Designing an antibody Fv against NADH dehydrogenase subunit E

A tyrosine on a helix, with hydrophobic residues to one side and glutamates to the other, marked the binding site on NADH dehydrogenase subunit E from Yoonia maricola. Nothing was measured in the laboratory: all structures and effects on binding were a model's predictions.

Target sequence: MKKLALTAVLTFATVISAGHLSAQTALKDVAKVRDGIIFVGMAYEISERCDSINARLFRGLNYLQSLRSHARDLGYSEAEIDAYINDDAEKDRLEGIARRQLADLGVIRGDEATYCSVGRAQMDANTRVGWLLR

Starting Fv: VH: EVQLVESGGGLVQPGGSLRLSCAASGFDVLFYEMHWVRQAPGKGLEWVAYISTFIGSTSYADSVKGRFTISADTSKNTAYLQMNSLRAEDTAVYYCARDMGFYFFRPGLDYWGQGTLVTVSS VL: DIQMTQSPSSLSASVGDRVTITCRASQSISDKLAWYQQKPGKAPKLLIYSASRLQSGVPSRFSGSGSGTDFTLTISSLQPEDFATYYCQQNAYTPRTFGQGTKVEIK

This is the structural model for those sequences.
């Protein structure tokens, strides 16, 4: 494997960690907002694919509201936040990331038992995803 | 048991107005997308609008933008469609429906009302 | 706007037949496709969501497949209660467009 591939990975990680360096940083690059939405999506997918696990809908909606408030506290206008929330292409991108992270945790698409196992593990570990389930 | 009941349809002249209601039970409209879908006599389904009260989002088909307004009253658990400047081509059965969509998950309209007929005619 | 084109517009079939209805999107919609059944004078009923997921209470003779632009609804053994009009709907983008419908009639 070439050194260039490793350098590119490190450069990408640095860009992510500094994603809010300017007043023009896109809302999609605000880590707390982006990652929080992904966690909600992961919990929702688990609840849809595993009959024995349910999403905590009230917690999920309150958590999304807290992410909206965080964006507001960072100085994004209501119009910028609304445009981000309603961006269908961004929704598709975040859904893809959520599904990838579930696969990394051991989910196999079409296999309900893997969703249930991952969901139980997240609840047992009291992760943000697990906190959204019951 | 989830139930949706539309009301407010009727006969109206072109340029007139109507307000449709969709009374929901068995779930809280605050947490779900509420949709209106219409079907002209002998024709297919046409999506009209949705509201997500929690997200603060509305959207409309181009054919009704500026004339129709979707809203919800969470204290009455009811969605509404205010229809202004009605035209003959707005004649249809209007269904309300719920999407179990949660943010970026949009599975589809899992519960429908029975529909209310709107006839726009001189 | 995304156009949804169903084929065929109508078909005639006998009880026990395998029926296949297709739906094509004008651009990729990933798996964001739903199938509905509608009988005369009734509201539509959700059959399939997310392209291939069977809605609760829907008989297992109904199945869906596809991703991207090409989608299929299959009825493995047509029953008398399955004579209806079928609609696809894309849920990826606003407006949430429907196909024009496929009427399944008794032969």
């Amino acid at each position: 494997m070439k050194k260039l591939a490793l350098t590119a990975v490190l450069t990408f990680a640095t860009v992510i960690s500094a994603g809010h360096l300017s007043a023009q940083t896109a809302l999609k690059d605000v880590a707390k907002v982006r990652d929080g939405i992904i966690f909600v999506g992961m919990a929702y997918e688990i609840s849809e694919r595993c009959d024995s696990i349910n999403a905590r809908l009230f917690r999920g909606l309150n958590y999304l509201q807290s992410l909206r408030s965080h964006a507001r506290d960072l100085g994004y206008s209501e119009a910028e936040i609304d445009a981000y929330i309603n961006d269908d292409a961004e929704k598709d991108r975040l859904e893809g990331i959520a599904r990838r992270q579930l696969a990394d945790l051991g989910v196999i698409r079409g296999d309900e038992a893997t969703y249930c196992s991952v969901g139980r593990a997240q609840m047992d570990a009291n992760t943000r995803v697990g906190w959204l389930l019951r | 048991e989830v139930q949706l009941v539309e009301s407010g349809g009727g006969l109206v002249q072109p340029g007139g107005s109507l307000r449709l209601s969709c009374a929901a039970s068995g779930f809280d409209v605050l947490f779900y997308e509420m949709h209106w879908v219409r079907q002209a006599p002998g024709k297919g389904l046409e999506w009209v609008a949705y509201i997500s009260t929690f997200i603060g989002s509305t959207s409309y088909a181009d054919s009704v933008k500026g004339r129709f307004t979707i809203s919800a009253d969470t204290s009455k658990n009811t969605a509404y469609l205010q229809m202004n400047s009605l035209r003959a081509e707005d004649t249809a059965v209007y269904y309300c429906a719920r999407d179990m969509g949660f943010y970026f998950f949009r599975p589809g309209l899992d519960y429908w009302g029975q529909g209310t007929l709107v006839t726009v005619s001189s | 706007d995304i156009q949804m084109t169903q084929s065929p517009s109508s078909l005639s079939a006998s009880v026990g037949d395998r029926v296949t209805i297709t739906c094509r999107a004008s651009q990729s919609i990933s798996d964001k496709l739903a199938w509905y059944q509608q009988k005369p004078g009734k509201a539509p009923k959700l059959l399939i969501y997310s392209a291939s997921r069977l809605q609760s209470g829907v008989p297992s003779r109904f199945s869906g497949s596809g991703s991207g632009t090409d989608f299929t609804l299959t009825i493995s053994s047509l029953q008398p209660e399955d004579f209806a009009t079928y609609y696809c709907q894309q849920n990826a983008y606003t407006p949430r467009t429907f196909g024009q419908g496929t009427k399944v009639e008794i032969k």

Antibody residues are labelled heavy or light and numbered sequentially along each chain; all other residues belong to the target. Each design was made from and compared with the best one so far, called the reference.

1. Heavy R106T replaced a CDR-H3 arginine that formed salt bridges with Asp88 and Asp92 while lying against the similarly charged Lys91. Predicted binding was reduced, and the replacement was dropped. No reliable pose emerged, but a short, neutral threonine probably could not stand in for a long, positive side chain beside these aspartates.

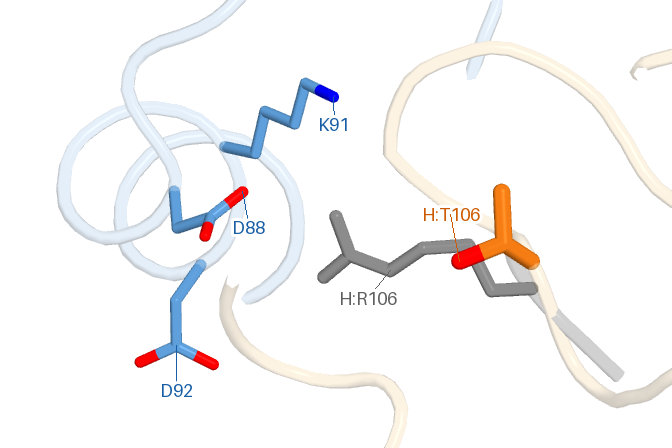
Heavy R106T, with the old side chain in gray, the new one in orange, and target Asp88, Lys91 and Asp92 in blue. The close-ups each come from a single predicted structure, whose polar contacts are dashed; only those that persist from model to model count as bonds in the text.

2. Heavy Y50F removed the hydroxyl from a CDR-H2 tyrosine that only grazed Asn86. Predicted binding was essentially unchanged, so the reference stood. The phenylalanine made no consistent target contact, while light Arg53 gained a hydrogen bond to the backbone of Glu48. The hydroxyl apparently contributed little in this pose.

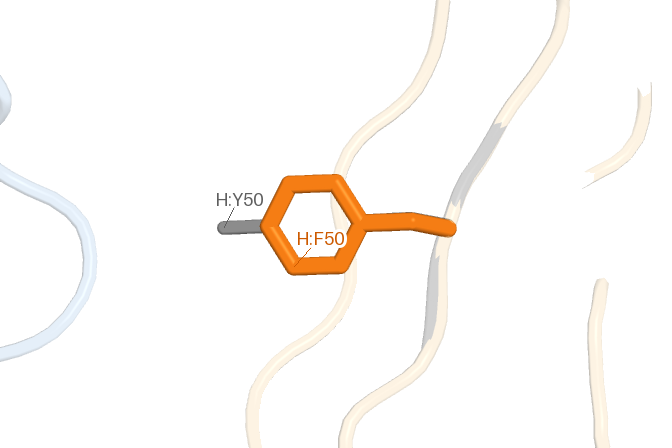
Heavy Y50F, with the old binder laid onto the new pose and no target residue near enough to draw.

3. Heavy Y32N, I55V and F105L were combined with light T94L. Heavy Tyr32 had no stable contact, heavy Ile55 rested on Ile85, and heavy Phe105 covered Gly41, Tyr44, Glu45 and Glu95. Light Thr94 made a backbone hydrogen bond to Asp88. The modelled interaction got weaker, and none of the replacements was kept. The Fv could not be placed with confidence. Losing the broad ring of heavy Phe105 was a plausible cause, though its effect was not isolated.

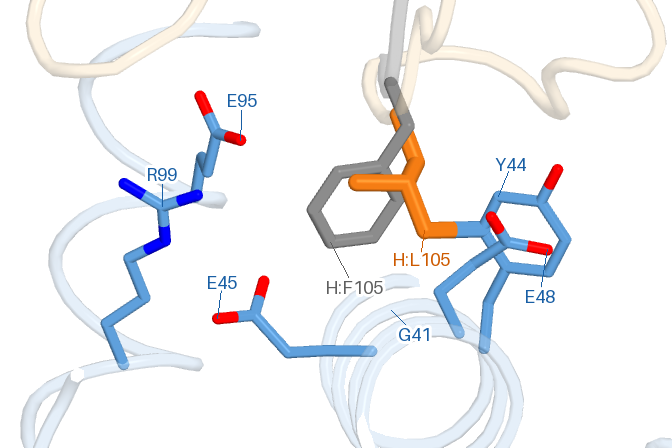
Heavy F105L with target Gly41, Tyr44, Glu45, Glu48, Glu95 and Arg99.

4. Heavy Y50W put a larger ring in place of the tyrosine that brushed Asn86. The modelled interaction stayed about as strong, and tyrosine was retained. Tryptophan also just reached Asn86; elsewhere, light Tyr49 gained a hydrogen bond to Glu48, and light Arg53 one to its backbone. The position seemed peripheral enough to accept different aromatic residues.

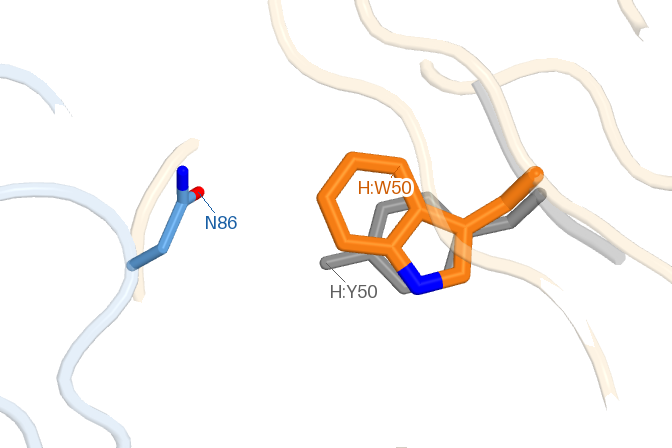
Heavy Y50W beside target Asn86.

5. Heavy F31Y, I55M, G101R and R106K were made together. Heavy Phe31 lay against Phe58 and Leu61, heavy Ile55 met Ile85, heavy Gly101 skimmed Tyr44, and heavy Arg106 paired with Asp88 and Asp92. Predicted binding was reduced, leaving the reference in place. With no trustworthy pose, contacts could not explain the result. Keeping a positive charge at heavy position 106 was not sufficient in this combination.

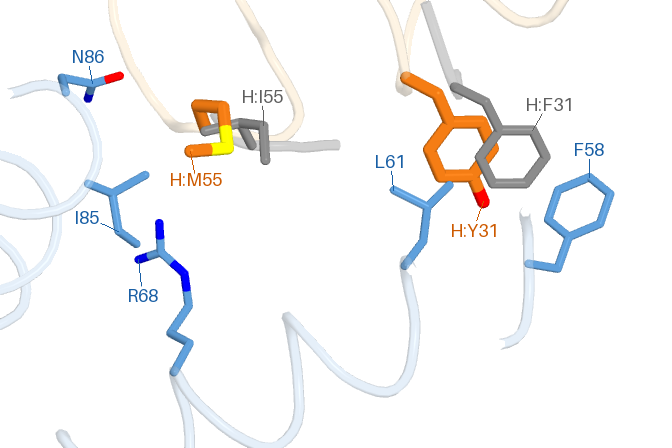
Heavy F31Y and I55M with target Phe58, Leu61, Arg68, Ile85 and Asn86.

6. Heavy F102M, Y103D, F104I and R106K rewrote much of CDR-H3. Heavy Phe102 contacted Val40, Tyr44 and Leu64; heavy Tyr103 touched Ile37 and Ile85; heavy Phe104 sat among Ile37, Gly41, Lys91, Leu94 and Glu95; and heavy Arg106 bridged to Asp88 and Asp92. The result was a weaker modelled interaction, and the design was set aside. Its pose was uncertain. Removing aromatic surface and placing an aspartate near hydrophobic residues may both have been costly.

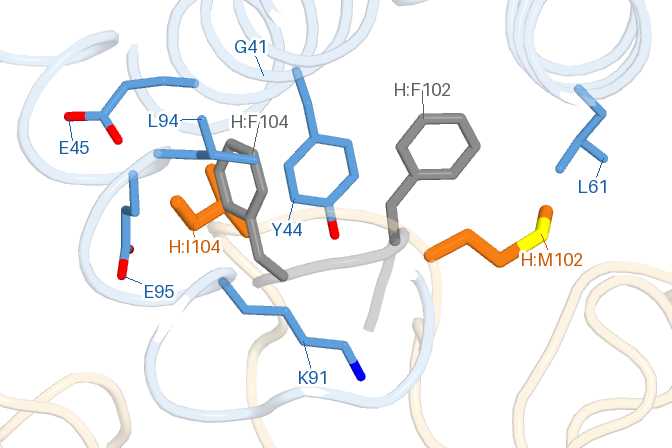
Heavy F104I and F102M, laid onto the earlier design's pose, with target residues including Tyr44, Leu61, Lys91 and Leu94.

7. Heavy F54G removed the side chain of a CDR-H2 residue that packed against Leu61, Leu64 and Gln65 and made a backbone hydrogen bond to Gln65. Predicted binding was greatly improved, and this design became the reference. Glycine made only glancing contact with Leu61 and Gln65, while light Tyr93 gained a hydrogen bond to Asp92. These contacts hardly explained so large an effect. Perhaps the ring had hindered the seating of the Fv, or glycine allowed a more favorable loop conformation.

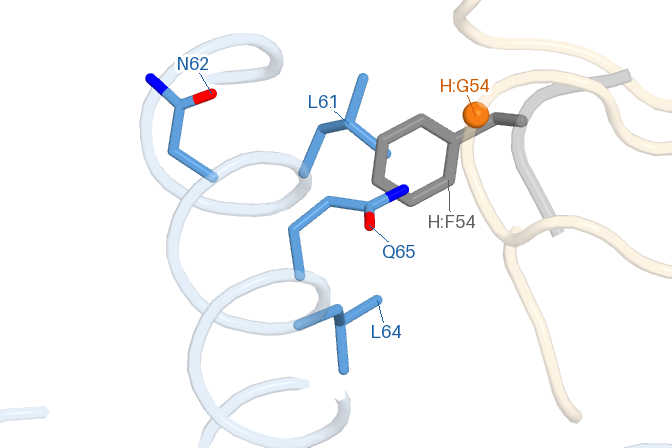
Heavy F54G with target Leu61, Asn62, Leu64 and Gln65.

8. Heavy V29I and P107R came with light T94S and R96Y. Neither heavy Val29 nor heavy Pro107 touched the target consistently. Light Thr94 made a backbone hydrogen bond to Asp88, and light Arg96 sat near the positive Lys91. The modelled interaction got stronger, and all four replacements entered the reference. Heavy Arg107 formed salt bridges with Glu45, Glu48 and Glu95, despite nearby Arg99. Light Tyr96 hydrogen-bonded to Asp88, light Ser94 kept the backbone bond, and heavy Ile29 still lacked a regular contact. The pose shifted, moving heavy Phe102 from Val40 and Leu64 to Ala55 and Leu57, and heavy Tyr103 from Ile37 to Val40. Better charge matching probably helped, although no replacement could be credited from this design alone.

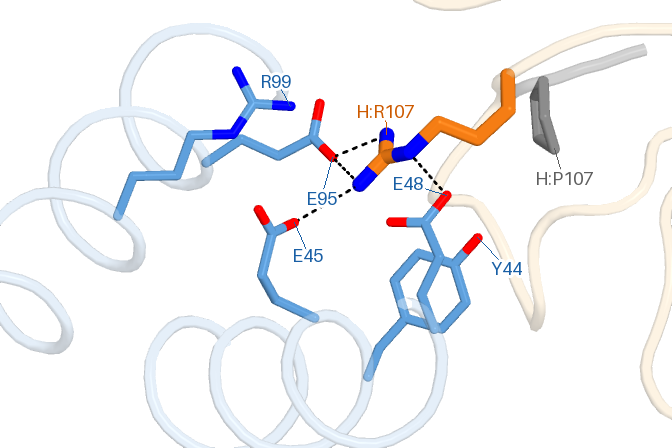
Heavy P107R with target Tyr44, Glu45, Glu48, Glu95 and Arg99.

9. Heavy G54N added a polar side chain where glycine now made a backbone hydrogen bond to Gln65. Predicted binding was sharply reduced, so glycine stayed. Asparagine kept that bond and leaned on Leu61, and heavy Met100 gained a backbone hydrogen bond to Tyr44. However, heavy Phe102 left Ala55, and heavy Tyr103 lost its packing and hydrogen bond with Leu57. As with phenylalanine, a side chain here seemed to add local contact at the expense of the overall fit.

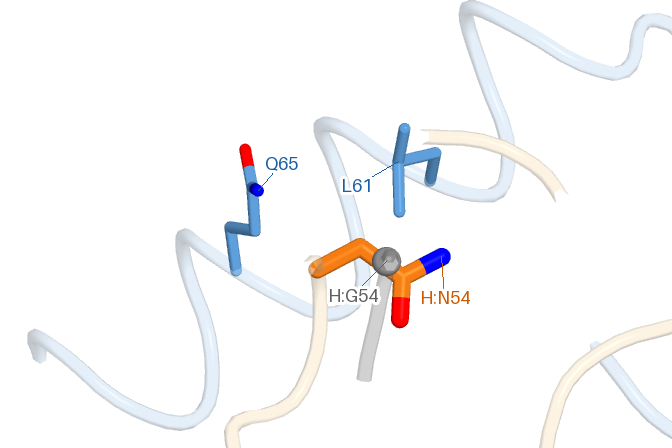
Heavy G54N beside target Leu61 and Gln65.

10. Heavy R107Y exchanged the arginine paired with Glu45, Glu48 and Glu95 for a neutral aromatic residue. The modelled interaction became much weaker, and arginine was kept. Tyrosine hydrogen-bonded to Glu45 and Arg99, and the pose shifted, returning heavy Phe102 to Val40 and heavy Tyr103 to Ile37. Hydrogen bonds were apparently a poor substitute for positive charge among the glutamates, which supported a role for this arginine in design 8.

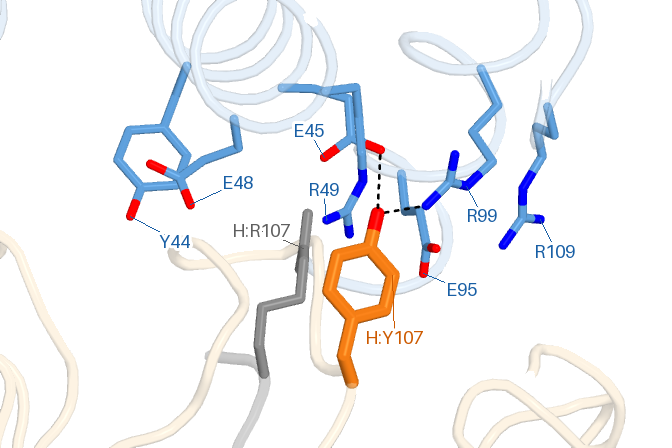
Heavy R107Y with target residues including Glu45, Glu48, Glu95 and Arg99.

11. Light S30K replaced a CDR-L1 serine that hydrogen-bonded to Asp92. This reduced predicted binding and was not carried forward. Lysine packed against Asp92 and formed a salt bridge with it, and light Asp31 gained another with Arg109, but heavy Tyr103 lost its hydrogen bond to the backbone of Leu61. The new ion pairs may not have repaid that loss and the cost of desolvating and immobilizing a lysine.

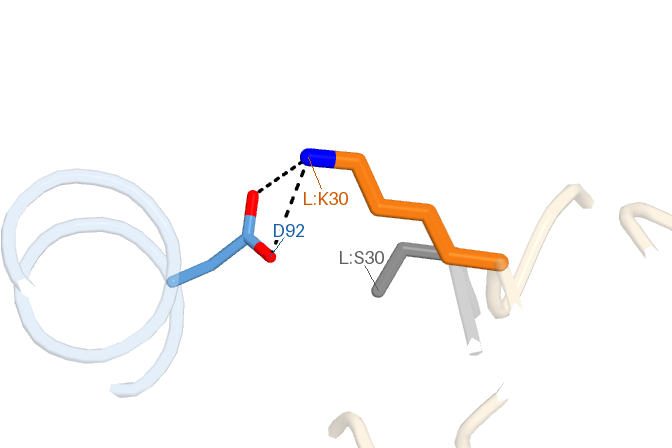
Light S30K beside target Asp92.

12. Heavy F31G, G54T, S57A and F105P touched all three heavy-chain CDRs. Heavy Phe31 covered Leu57, Phe58 and Leu61; heavy Gly54 bonded through its backbone to Gln65; heavy Ser57 grazed Ile85 and Asn86; and heavy Phe105 lay on Val40, Gly41, Tyr44 and Glu95. Predicted binding was greatly reduced, and the reference remained. No dependable pose was found. The lost rings, a side chain at heavy position 54 and proline's backbone constraint could each have contributed.

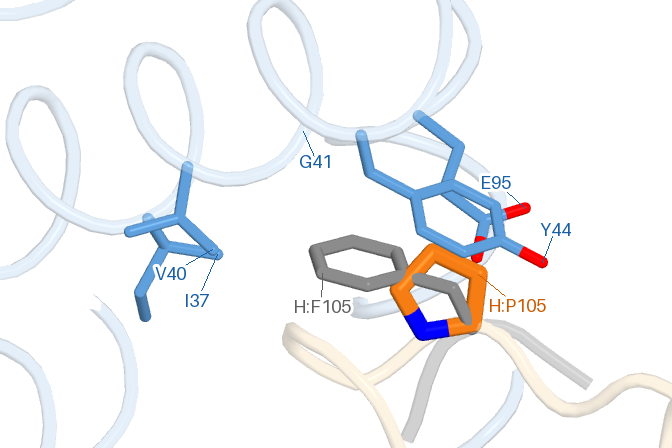
Heavy F105P with target Ile37, Val40, Gly41, Tyr44 and Glu95.

13. Heavy R106F replaced the arginine that now paired with Asp88, close to Lys91. A much weaker modelled interaction followed, and the design was discarded. Phenylalanine found no lasting contact. Nearby, heavy Met100 gained a backbone hydrogen bond to Tyr44, heavy Phe102 traded Ala55 for Val40 and Gly60, and heavy Tyr103 lost Val40 and its bond to the Leu57 backbone. Since neither a small nor a bulky neutral residue served, the salt bridge probably mattered.

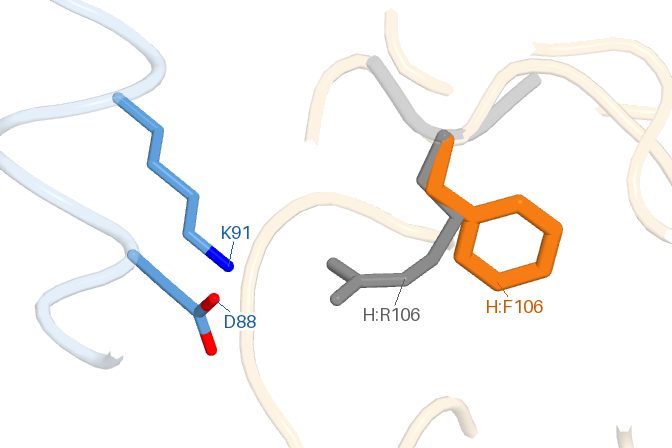
Heavy R106F with target Asp88 and Lys91.

14. Heavy F102L put a smaller, branched side chain where a ring had touched Tyr44, Ala55 and Leu57. Predicted binding was improved, making this the reference. Leucine kept Tyr44 and Leu57, and heavy Tyr50 gained a hydrogen bond to Asn86, although heavy Tyr103 no longer packed against Leu57, nor heavy Phe104 against Leu64. Leucine may have fitted the space more easily while preserving its hydrophobic character.

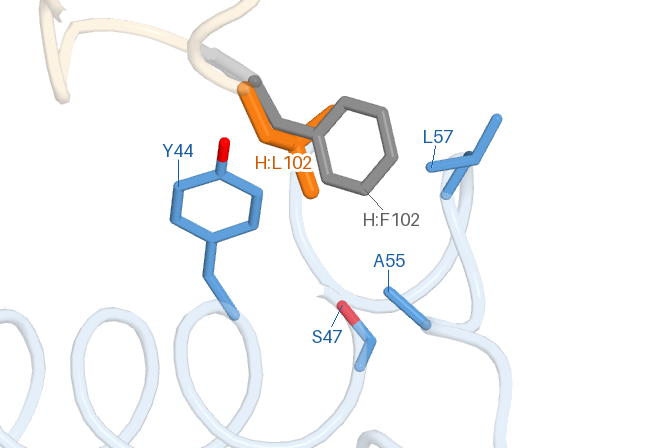
Heavy F102L with target Tyr44, Ser47, Ala55 and Leu57.

15. Heavy Y103L replaced a tyrosine that contacted Val40, Gly60, Leu61 and Leu64 and hydrogen-bonded to the backbones of Leu57 and Leu61. The modelled interaction weakened, so tyrosine remained. Leucine touched only Leu61. Heavy Phe104 regained Leu64, but heavy Tyr50 and heavy Gly54 lost their hydrogen bonds, and heavy Phe105 left Glu95. This position seemed to use both the ring and its hydroxyl, and leucine offered neither.

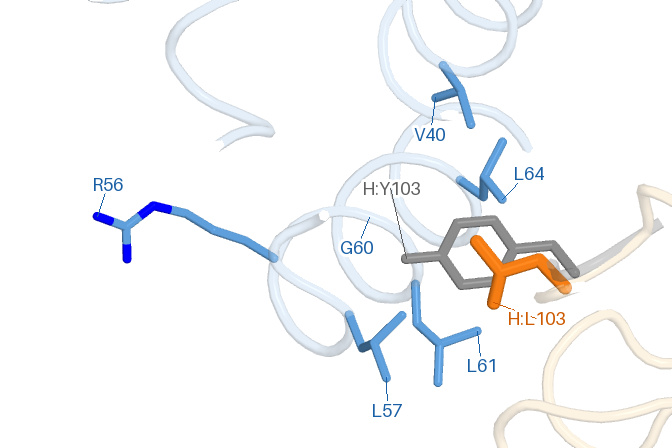
Heavy Y103L with target Val40, Arg56, Leu57, Gly60, Leu61 and Leu64.

Design 14 was the best overall, with a confidently modelled interface and predicted binding far stronger than at the start. It carried heavy V29I, F54G, F102L and P107R, and light T94S and R96Y.

Final Fv: VH: EVQLVESGGGLVQPGGSLRLSCAASGFDILFYEMHWVRQAPGKGLEWVAYISTGIGSTSYADSVKGRFTISADTSKNTAYLQMNSLRAEDTAVYYCARDMGLYFFRRGLDYWGQGTLVTVSS VL: DIQMTQSPSSLSASVGDRVTITCRASQSISDKLAWYQQKPGKAPKLLIYSASRLQSGVPSRFSGSGSGTDFTLTISSLQPEDFATYYCQQNAYSPYTFGQGTKVEIK

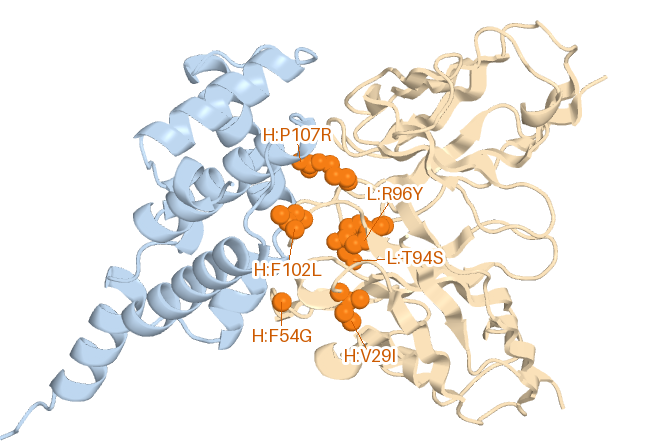
The final complex, with the target in pale blue, the binder in pale orange and side chains that differ from the start as orange spheres.

For this target, the predictions favored a hydrophobic CDR-H3 stretch followed by positive charge. Heavy Leu102 suited Tyr44 and Leu57, while heavy Tyr103 combined packing with hydrogen bonds to the target backbone. Heavy Phe31, Phe104 and Phe105 supplied further packing, though none was tested alone. Arginine was favored at heavy 106, facing Asp88, and at heavy 107, facing Glu45, Glu48 and Glu95. Heavy 54 did best as glycine, light 30 preferred serine to lysine, and heavy 50 tolerated other aromatic residues in the starting pose. The predictions argued against neutralizing either arginine, adding a side chain at heavy 54, stripping several rings at once, or assuming that an extra salt bridge would always help.